Interviewer: What is the target?

Designer: A glutaredoxin domain-containing protein from Gammaproteobacteria, possibly just one domain of it.

Interviewer: The target sequence is MSDITIYSRTPCGYCSLAKRLLKDRGLAFHEVDLTTQSNIERELVTRTGQRTVPQIFIGDRFIGGYTELALLIRDGRLTSMLAG

The starting minibinder is GTYKIEYTGKNGNTLEIELPASQMPAAYFDALELSEDESIMSDVDLREVNGKYILYVDHLLIDKNMNVLKHVIFTVELSPAKFEEIKKELKKLQ

Predicted starting complex, target first:
Amino acid sequence: MSDITIYSRTPCGYCSLAKRLLKDRGLAFHEVDLTTQSNIERELVTRTGQRTVPQIFIGDRFIGGYTELALLIRDGRLTSMLAG
Amino acid sequence: GTYKIEYTGKNGNTLEIELPASQMPAAYFDALELSEDESIMSDVDLREVNGKYILYVDHLLIDKNMNVLKHVIFTVELSPAKFEEIKKELKKLQ
Repeated sequence: MSDITIYSRTPCGYCSLAKRLLKDRGLAFHEVDLTTQSNIERELVTRTGQRTVPQIFIGDRFIGGYTELALLIRDGRLTSMLAG
Repeated sequence: GTYKIEYTGKNGNTLEIELPASQMPAAYFDALELSEDESIMSDVDLREVNGKYILYVDHLLIDKNMNVLKHVIFTVELSPAKFEEIKKELKKLQ
């Protein structure tokens, strides 16, 4: 079972919304708050090419941000991605 | 007048942050006419910057399906007393 990781900042409305979406579905996640972790932020930007948050992963797979997560959930694809 | 921002912490409890209306951006007021299926989600942070006490607000207008309709980001300068009040309340919600 792959883990969900959300890279976030504070304050971040979209980050809060992404976390709420997962919590509403009973899905656990790890949160990495980049606000005070500049080394991790730099590595993340190198890995994904993106500076915005949230940045959401299933295991090592980059899903994208809030919009991409919401679409996976609406399409019923998130559960199978976590399983496989 | 004053205006209230509602913040919900990790434990599910809420905090209402009361702010002077004069400090709110115009875009915030444009989003206040909620339809029955719309709601507001806000995230906040407190920072001390160059001897000033600042509340950062990241504010979303959302529909019942959690689609984002508007996104407003602004800051409010606080008195030292208001800053400490909000700081205490935010710690209770962690």

Where do they meet?

Designer: At the target's loop around Thr10, Pro11 and Cys12, and the helix that follows, including Gly13, Tyr14, Ser16, Leu17 and Arg20. The binder covers this site with three strands and a loop. Every structure here is computed, and every outcome comes from comparing predicted interfaces rather than from measurement.

Interviewer: What do you predict for target engagement with leucine in place of the binder's Met41?

Designer: Probably stronger engagement, so this mutant becomes the incumbent. From the third strand, methionine lies against target Ser16, Leu17 and Arg20, while leucine keeps only the first two. Its branched, less flexible side chain may settle more readily against the helix.

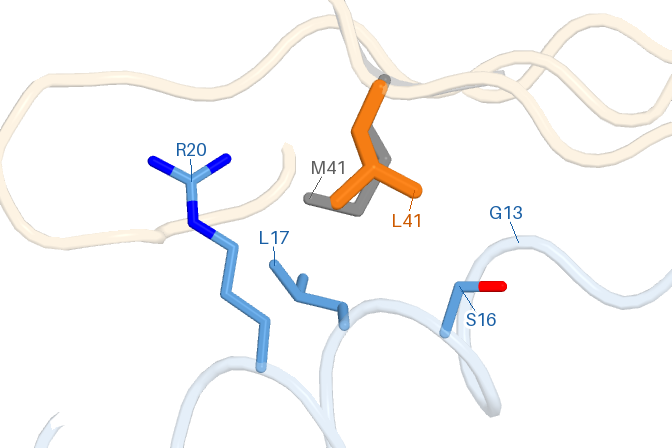
Leucine (orange) replaces Met41 (gray) beside the target's Ser16, Leu17 and Arg20 (blue). Each close-up shows one of several predicted models, with close polar atoms joined by dashes; the text follows the consensus of the predictions, so the two can differ.

Interviewer: Would threonine in place of Leu41 mature affinity?

Designer: No, it erodes predicted affinity. Threonine only grazes target Leu17 and Arg20, and is probably too short and polar to replace leucine's packing.

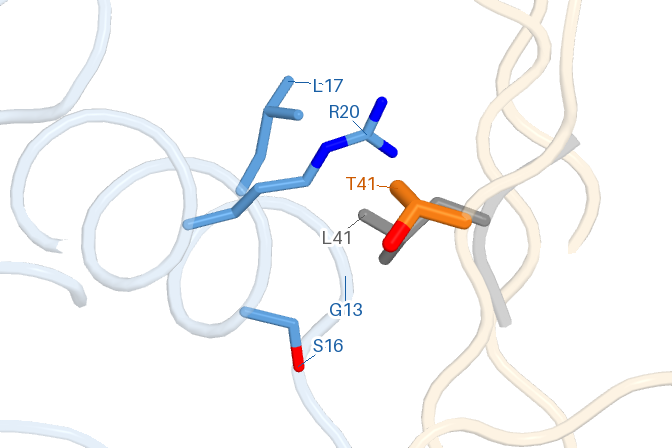
Threonine replaces Leu41 near target Ser16, Leu17 and Arg20.

Interviewer: Does binding survive arginine in place of Tyr28 together with glutamate in place of His59?

Designer: Yes, and it is predicted to improve greatly, making this the incumbent. Neither position 28, in a loop, nor 59, on the fourth strand, touches the target steadily before or after. The contacts don't explain the gain, and neither substitution can be credited alone.

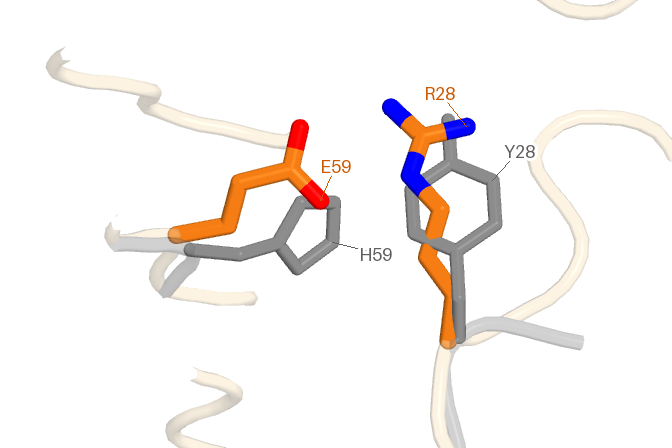
Arginine replaces Tyr28 and glutamate replaces His59, with no target residue close enough to draw.

Interviewer: Might phenylalanine in place of Tyr7, with alanine in place of Val76, make a weaker binder?

Designer: Not weaker, just about equivalent in the model, so the incumbent stays. These positions, on the first and fifth strands, have no steady target contact in either form, which may be why trimming them matters little.

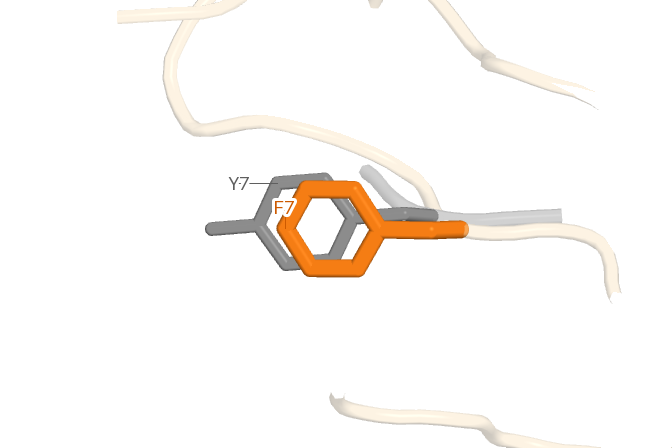
Phenylalanine replaces Tyr7, with no target residue near enough to show.

Interviewer: With methionine in place of Leu41 and alanine in place of Val44, how well does it bind?

Designer: Probably far less well. Methionine regains its contact with target Arg20, while position 44 only brushes target Thr10 and Pro11 either way. The first mutant suggests methionine contributes to the loss, and alanine favors strands less than valine does, but their shares are unknown.

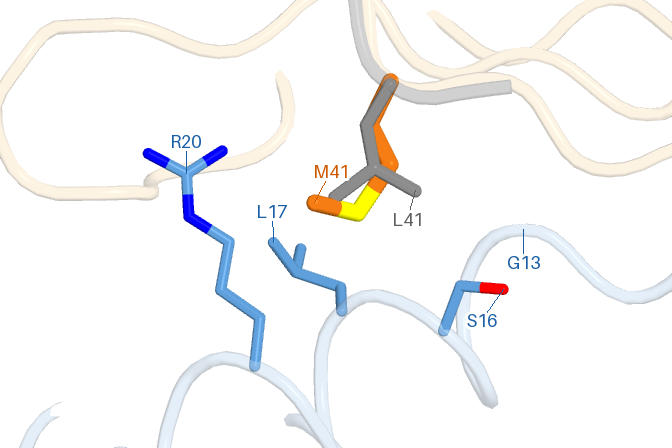
Methionine replaces Leu41 beside target Ser16, Leu17 and Arg20.

Interviewer: Does lysine in place of Leu41 give stronger binding than the incumbent's?

Designer: No, predicted binding weakens sharply. Lysine hardly reaches target Ser16 and Leu17, where leucine rests. Its positive charge plausibly suits neither that greasy leucine nor the target's nearby Arg20.

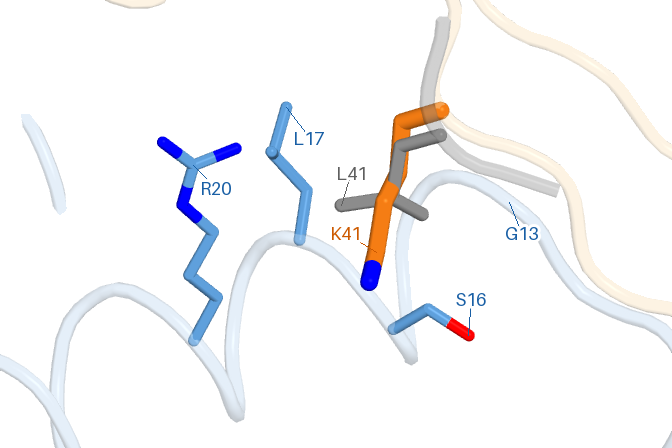
Lysine replaces Leu41 near target Ser16, Leu17 and Arg20.

Interviewer: What happens to engagement with glutamine in place of Ile62?

Designer: It is probably much weaker. Like isoleucine, this fourth-strand glutamine touches target Leu17, and it adds a hydrogen bond to target Tyr66, while binder Asp43 gains one to target Ser16. But binder Met66 leaves target Leu17 and Arg20 for Ile73 and Arg74. The new bonds apparently cannot repay the disturbed hydrophobic packing.

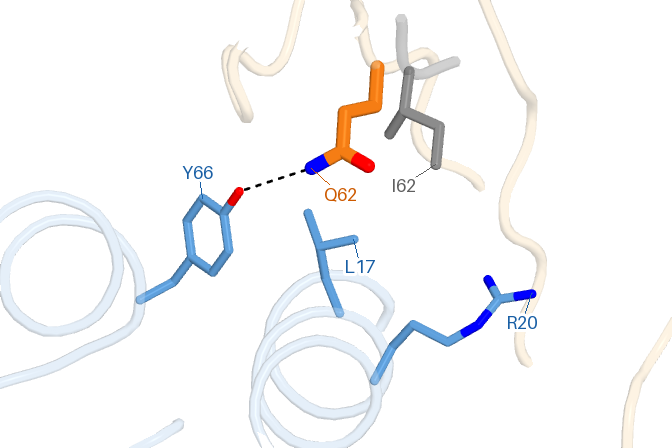
Glutamine replaces Ile62 near target Leu17, Arg20 and Tyr66.

Interviewer: Is valine in place of Thr2, plus isoleucine in place of Val44, an affinity-maturing change?

Designer: No, predicted affinity stays about flat, and neither is kept. Position 2, on the first strand, makes no lasting target contact, and isoleucine skims target Thr10 and Pro11 just as valine does.

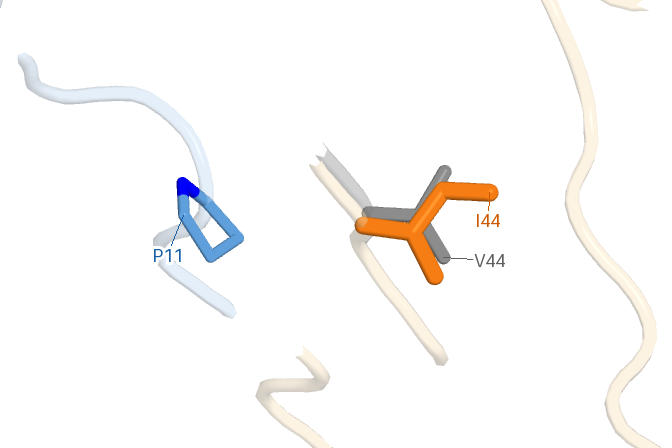
Isoleucine replaces Val44 near target Pro11.

Interviewer: Does binding come through intact with phenylalanine in place of Leu41?

Designer: No, it is expected to weaken. The ring keeps target Ser16 and Leu17 and adds Arg20. Binder Asp43 picks up target Ser16 and binder Val68 picks up target Tyr66, but binder Met66 loses Arg20. The bulk seems to rearrange its neighbors without improving the fit.

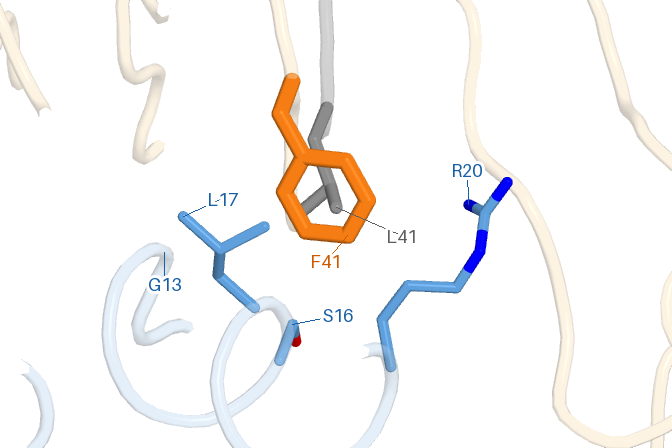
Phenylalanine replaces Leu41 beside target Ser16, Leu17 and Arg20.

Interviewer: I wonder whether tyrosine in place of Asp45 makes this a weaker binder.

Designer: Yes, a weaker one by prediction. Both residues lie against target Thr10 and Pro11 from the third strand, but with tyrosine, binder Arg47 loses its hydrogen bond to the Thr10 backbone. Aspartate may help hold that arginine in position.

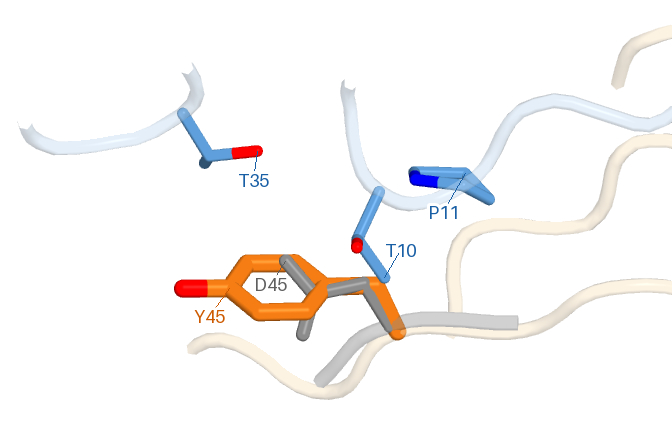
Tyrosine replaces Asp45 near target Thr10, Pro11 and Thr35.

Interviewer: How well does it bind with proline in place of Leu41?

Designer: Probably less well. Leucine's packing against target Ser16 and Leu17 gives way to glancing contact with Leu17 and Arg20. Proline has little reach and lacks the backbone hydrogen that strands use for pairing, and either could matter.

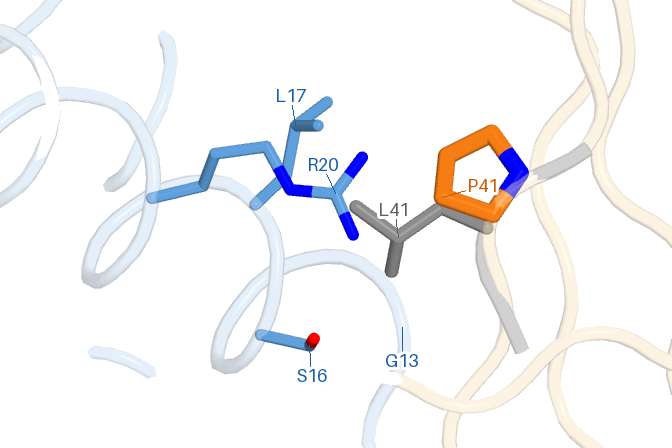
Proline replaces Leu41 near target Ser16, Leu17 and Arg20.

Interviewer: Does asparagine in place of Asp58 bring stronger binding?

Designer: No, modelled binding weakens. On the fourth strand, aspartate nestles against target Pro11, Cys12 and Gly13 and hydrogen-bonds to the Gly13 backbone. Asparagine keeps that bond and adds one to the Pro11 backbone, but no longer packs against Gly13. The lost charge may be the cause, since the start of a helix generally welcomes a carboxylate.

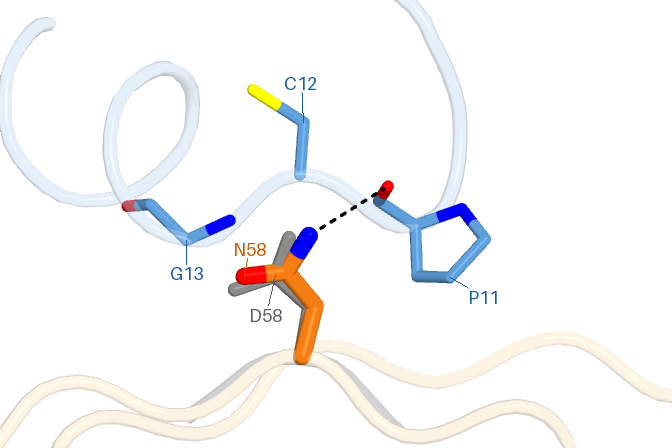
Asparagine replaces Asp58 beside target Pro11, Cys12 and Gly13.

Interviewer: Predict the consequence for engagement of glutamine in place of Asp43.

Designer: Probably far weaker engagement. Aspartate, on the third strand, touches target Pro11 and Cys12 and hydrogen-bonds to the Cys12 backbone. With glutamine the binder shifts, position 43 meets target Tyr14 instead, and binder Leu41 comes off Ser16 and Leu17. I infer that the short, charged side chain helps anchor the whole arrangement.

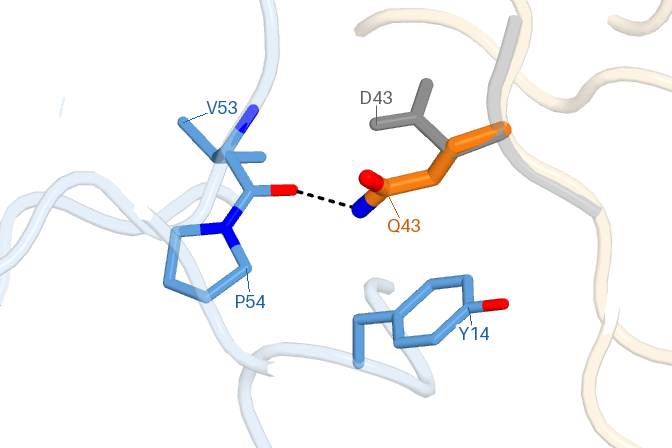
Glutamine replaces Asp43 near target Tyr14, Val53 and Pro54, with the old binder laid onto the new pose.

Interviewer: Would methionine in place of Arg47 count as maturing affinity?

Designer: No, computed affinity drops. Arginine hydrogen-bonds from the third strand to the backbone of target Thr10. Methionine's side chain cannot donate that bond and finds no steady contact, which likely accounts for the loss.

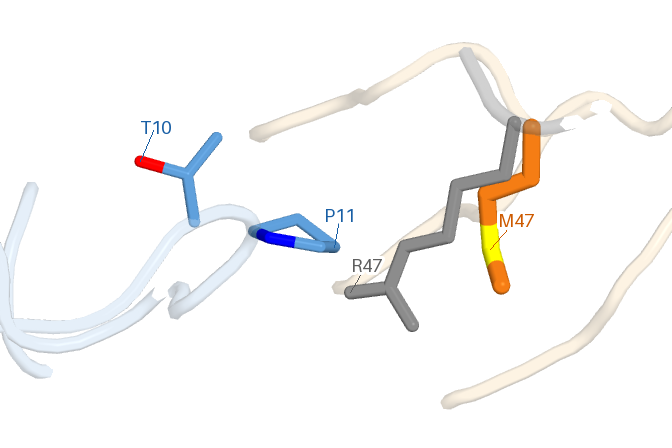
Methionine replaces Arg47 near target Thr10 and Pro11.

Interviewer: Does binding survive phenylalanine in place of Met66 alongside tyrosine in place of His71?

Designer: Not intact, as it is predicted to weaken. The binder's loop position 66 still covers target Leu17, Arg20 and Leu21 and keeps its backbone hydrogen bond to target Tyr66. Position 71, on the fifth strand, still meets target Tyr14. These unchanged contacts offer no explanation, and either substitution could be responsible.

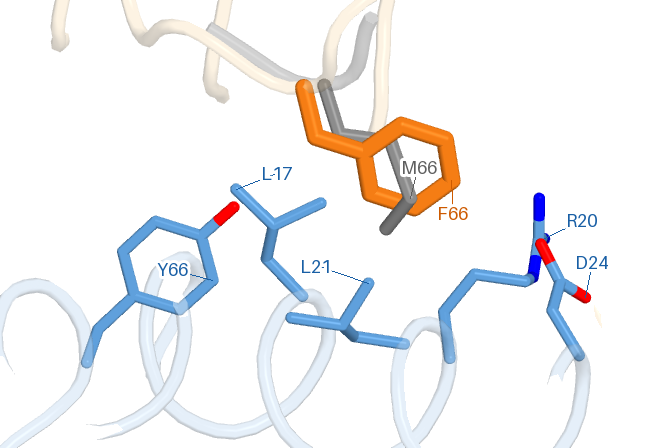
Phenylalanine replaces Met66 near target Leu17, Arg20, Leu21, Asp24 and Tyr66.

Interviewer: Could you tell me whether tryptophan in place of Leu60 makes it a weaker binder?

Designer: Yes, far weaker in the prediction. Leucine, on the fourth strand, fits against target Gly13, Tyr14 and Leu17. The mutant cannot be placed reliably on the target, so its contacts are unknown, but tryptophan is plausibly too large for that space.

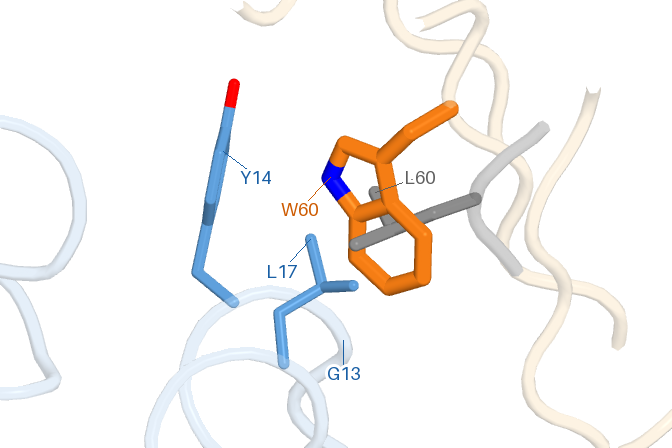
Tryptophan replaces Leu60 near target Gly13, Tyr14 and Leu17.

Interviewer: And with isoleucine in place of Leu41, how well does it bind?

Designer: Probably about as well as before, so leucine stays. Isoleucine leans on target Arg20 rather than Ser16 and Leu17. That suggests a medium-sized, branched hydrocarbon matters more here than exactly which helix residue it touches.

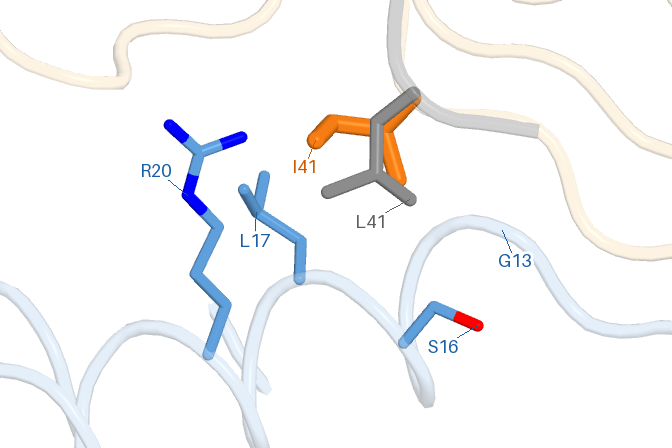
Isoleucine replaces Leu41 near target Ser16, Leu17 and Arg20.

Interviewer: Does leucine in place of Asp43, with asparagine in place of Asp58, bind more strongly than the incumbent?

Designer: No, predicted binding falls steeply, and no trustworthy placement emerges. The two aspartates hydrogen-bond to the backbone of target Cys12 and Gly13, and this mutant removes both charges. Asparagine alone costs less, so leucine probably adds to the harm.

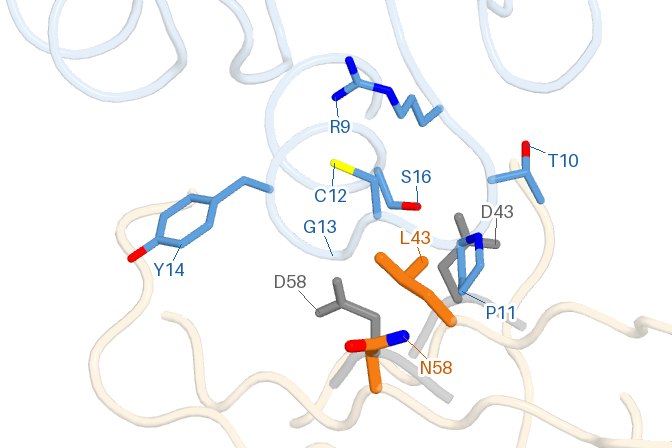
Leucine replaces Asp43 and asparagine replaces Asp58 near target Pro11, Cys12 and Gly13, with the mutant laid onto the earlier design's pose.

Interviewer: Which design comes out best?

Designer: The one with leucine in place of Met41, arginine in place of Tyr28 and glutamate in place of His59. It is predicted to bind far better than the start, with a confidently modelled interface.

Its sequence is GTYKIEYTGKNGNTLEIELPASQMPAARFDALELSEDESILSDVDLREVNGKYILYVDELLIDKNMNVLKHVIFTVELSPAKFEEIKKELKKLQ

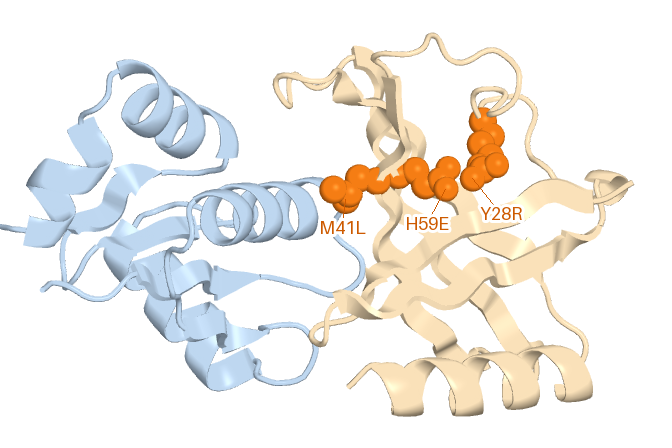
The final complex shows the target in pale blue, the binder in pale orange and the changed side chains as orange spheres.

Interviewer: So what does this target want from a binder?

Designer: Where its loop enters the helix, the predictions favor polar partners for the backbone: binder Asp43 for target Cys12, Asp58 for Gly13 and Arg47 for Thr10, with Asp45 alongside.

Along the helix, they favor medium-sized hydrophobic side chains: leucine or isoleucine at binder position 41, with Leu60, Ile62 and Met66 around target Leu17. Binder Tyr56 on target Pro11, and Val68 and His71 on target Tyr14, complete the interface, though none is varied alone. Away from the contacts, Arg28 and Glu59 are favored as a pair.

The predictions argue against neutralizing those aspartates, putting polar residues at 41 or 62, proline at 41, or large rings at 41, 45 or 60. An extra contact or hydrogen bond is no gain in itself if it disturbs the surrounding fit.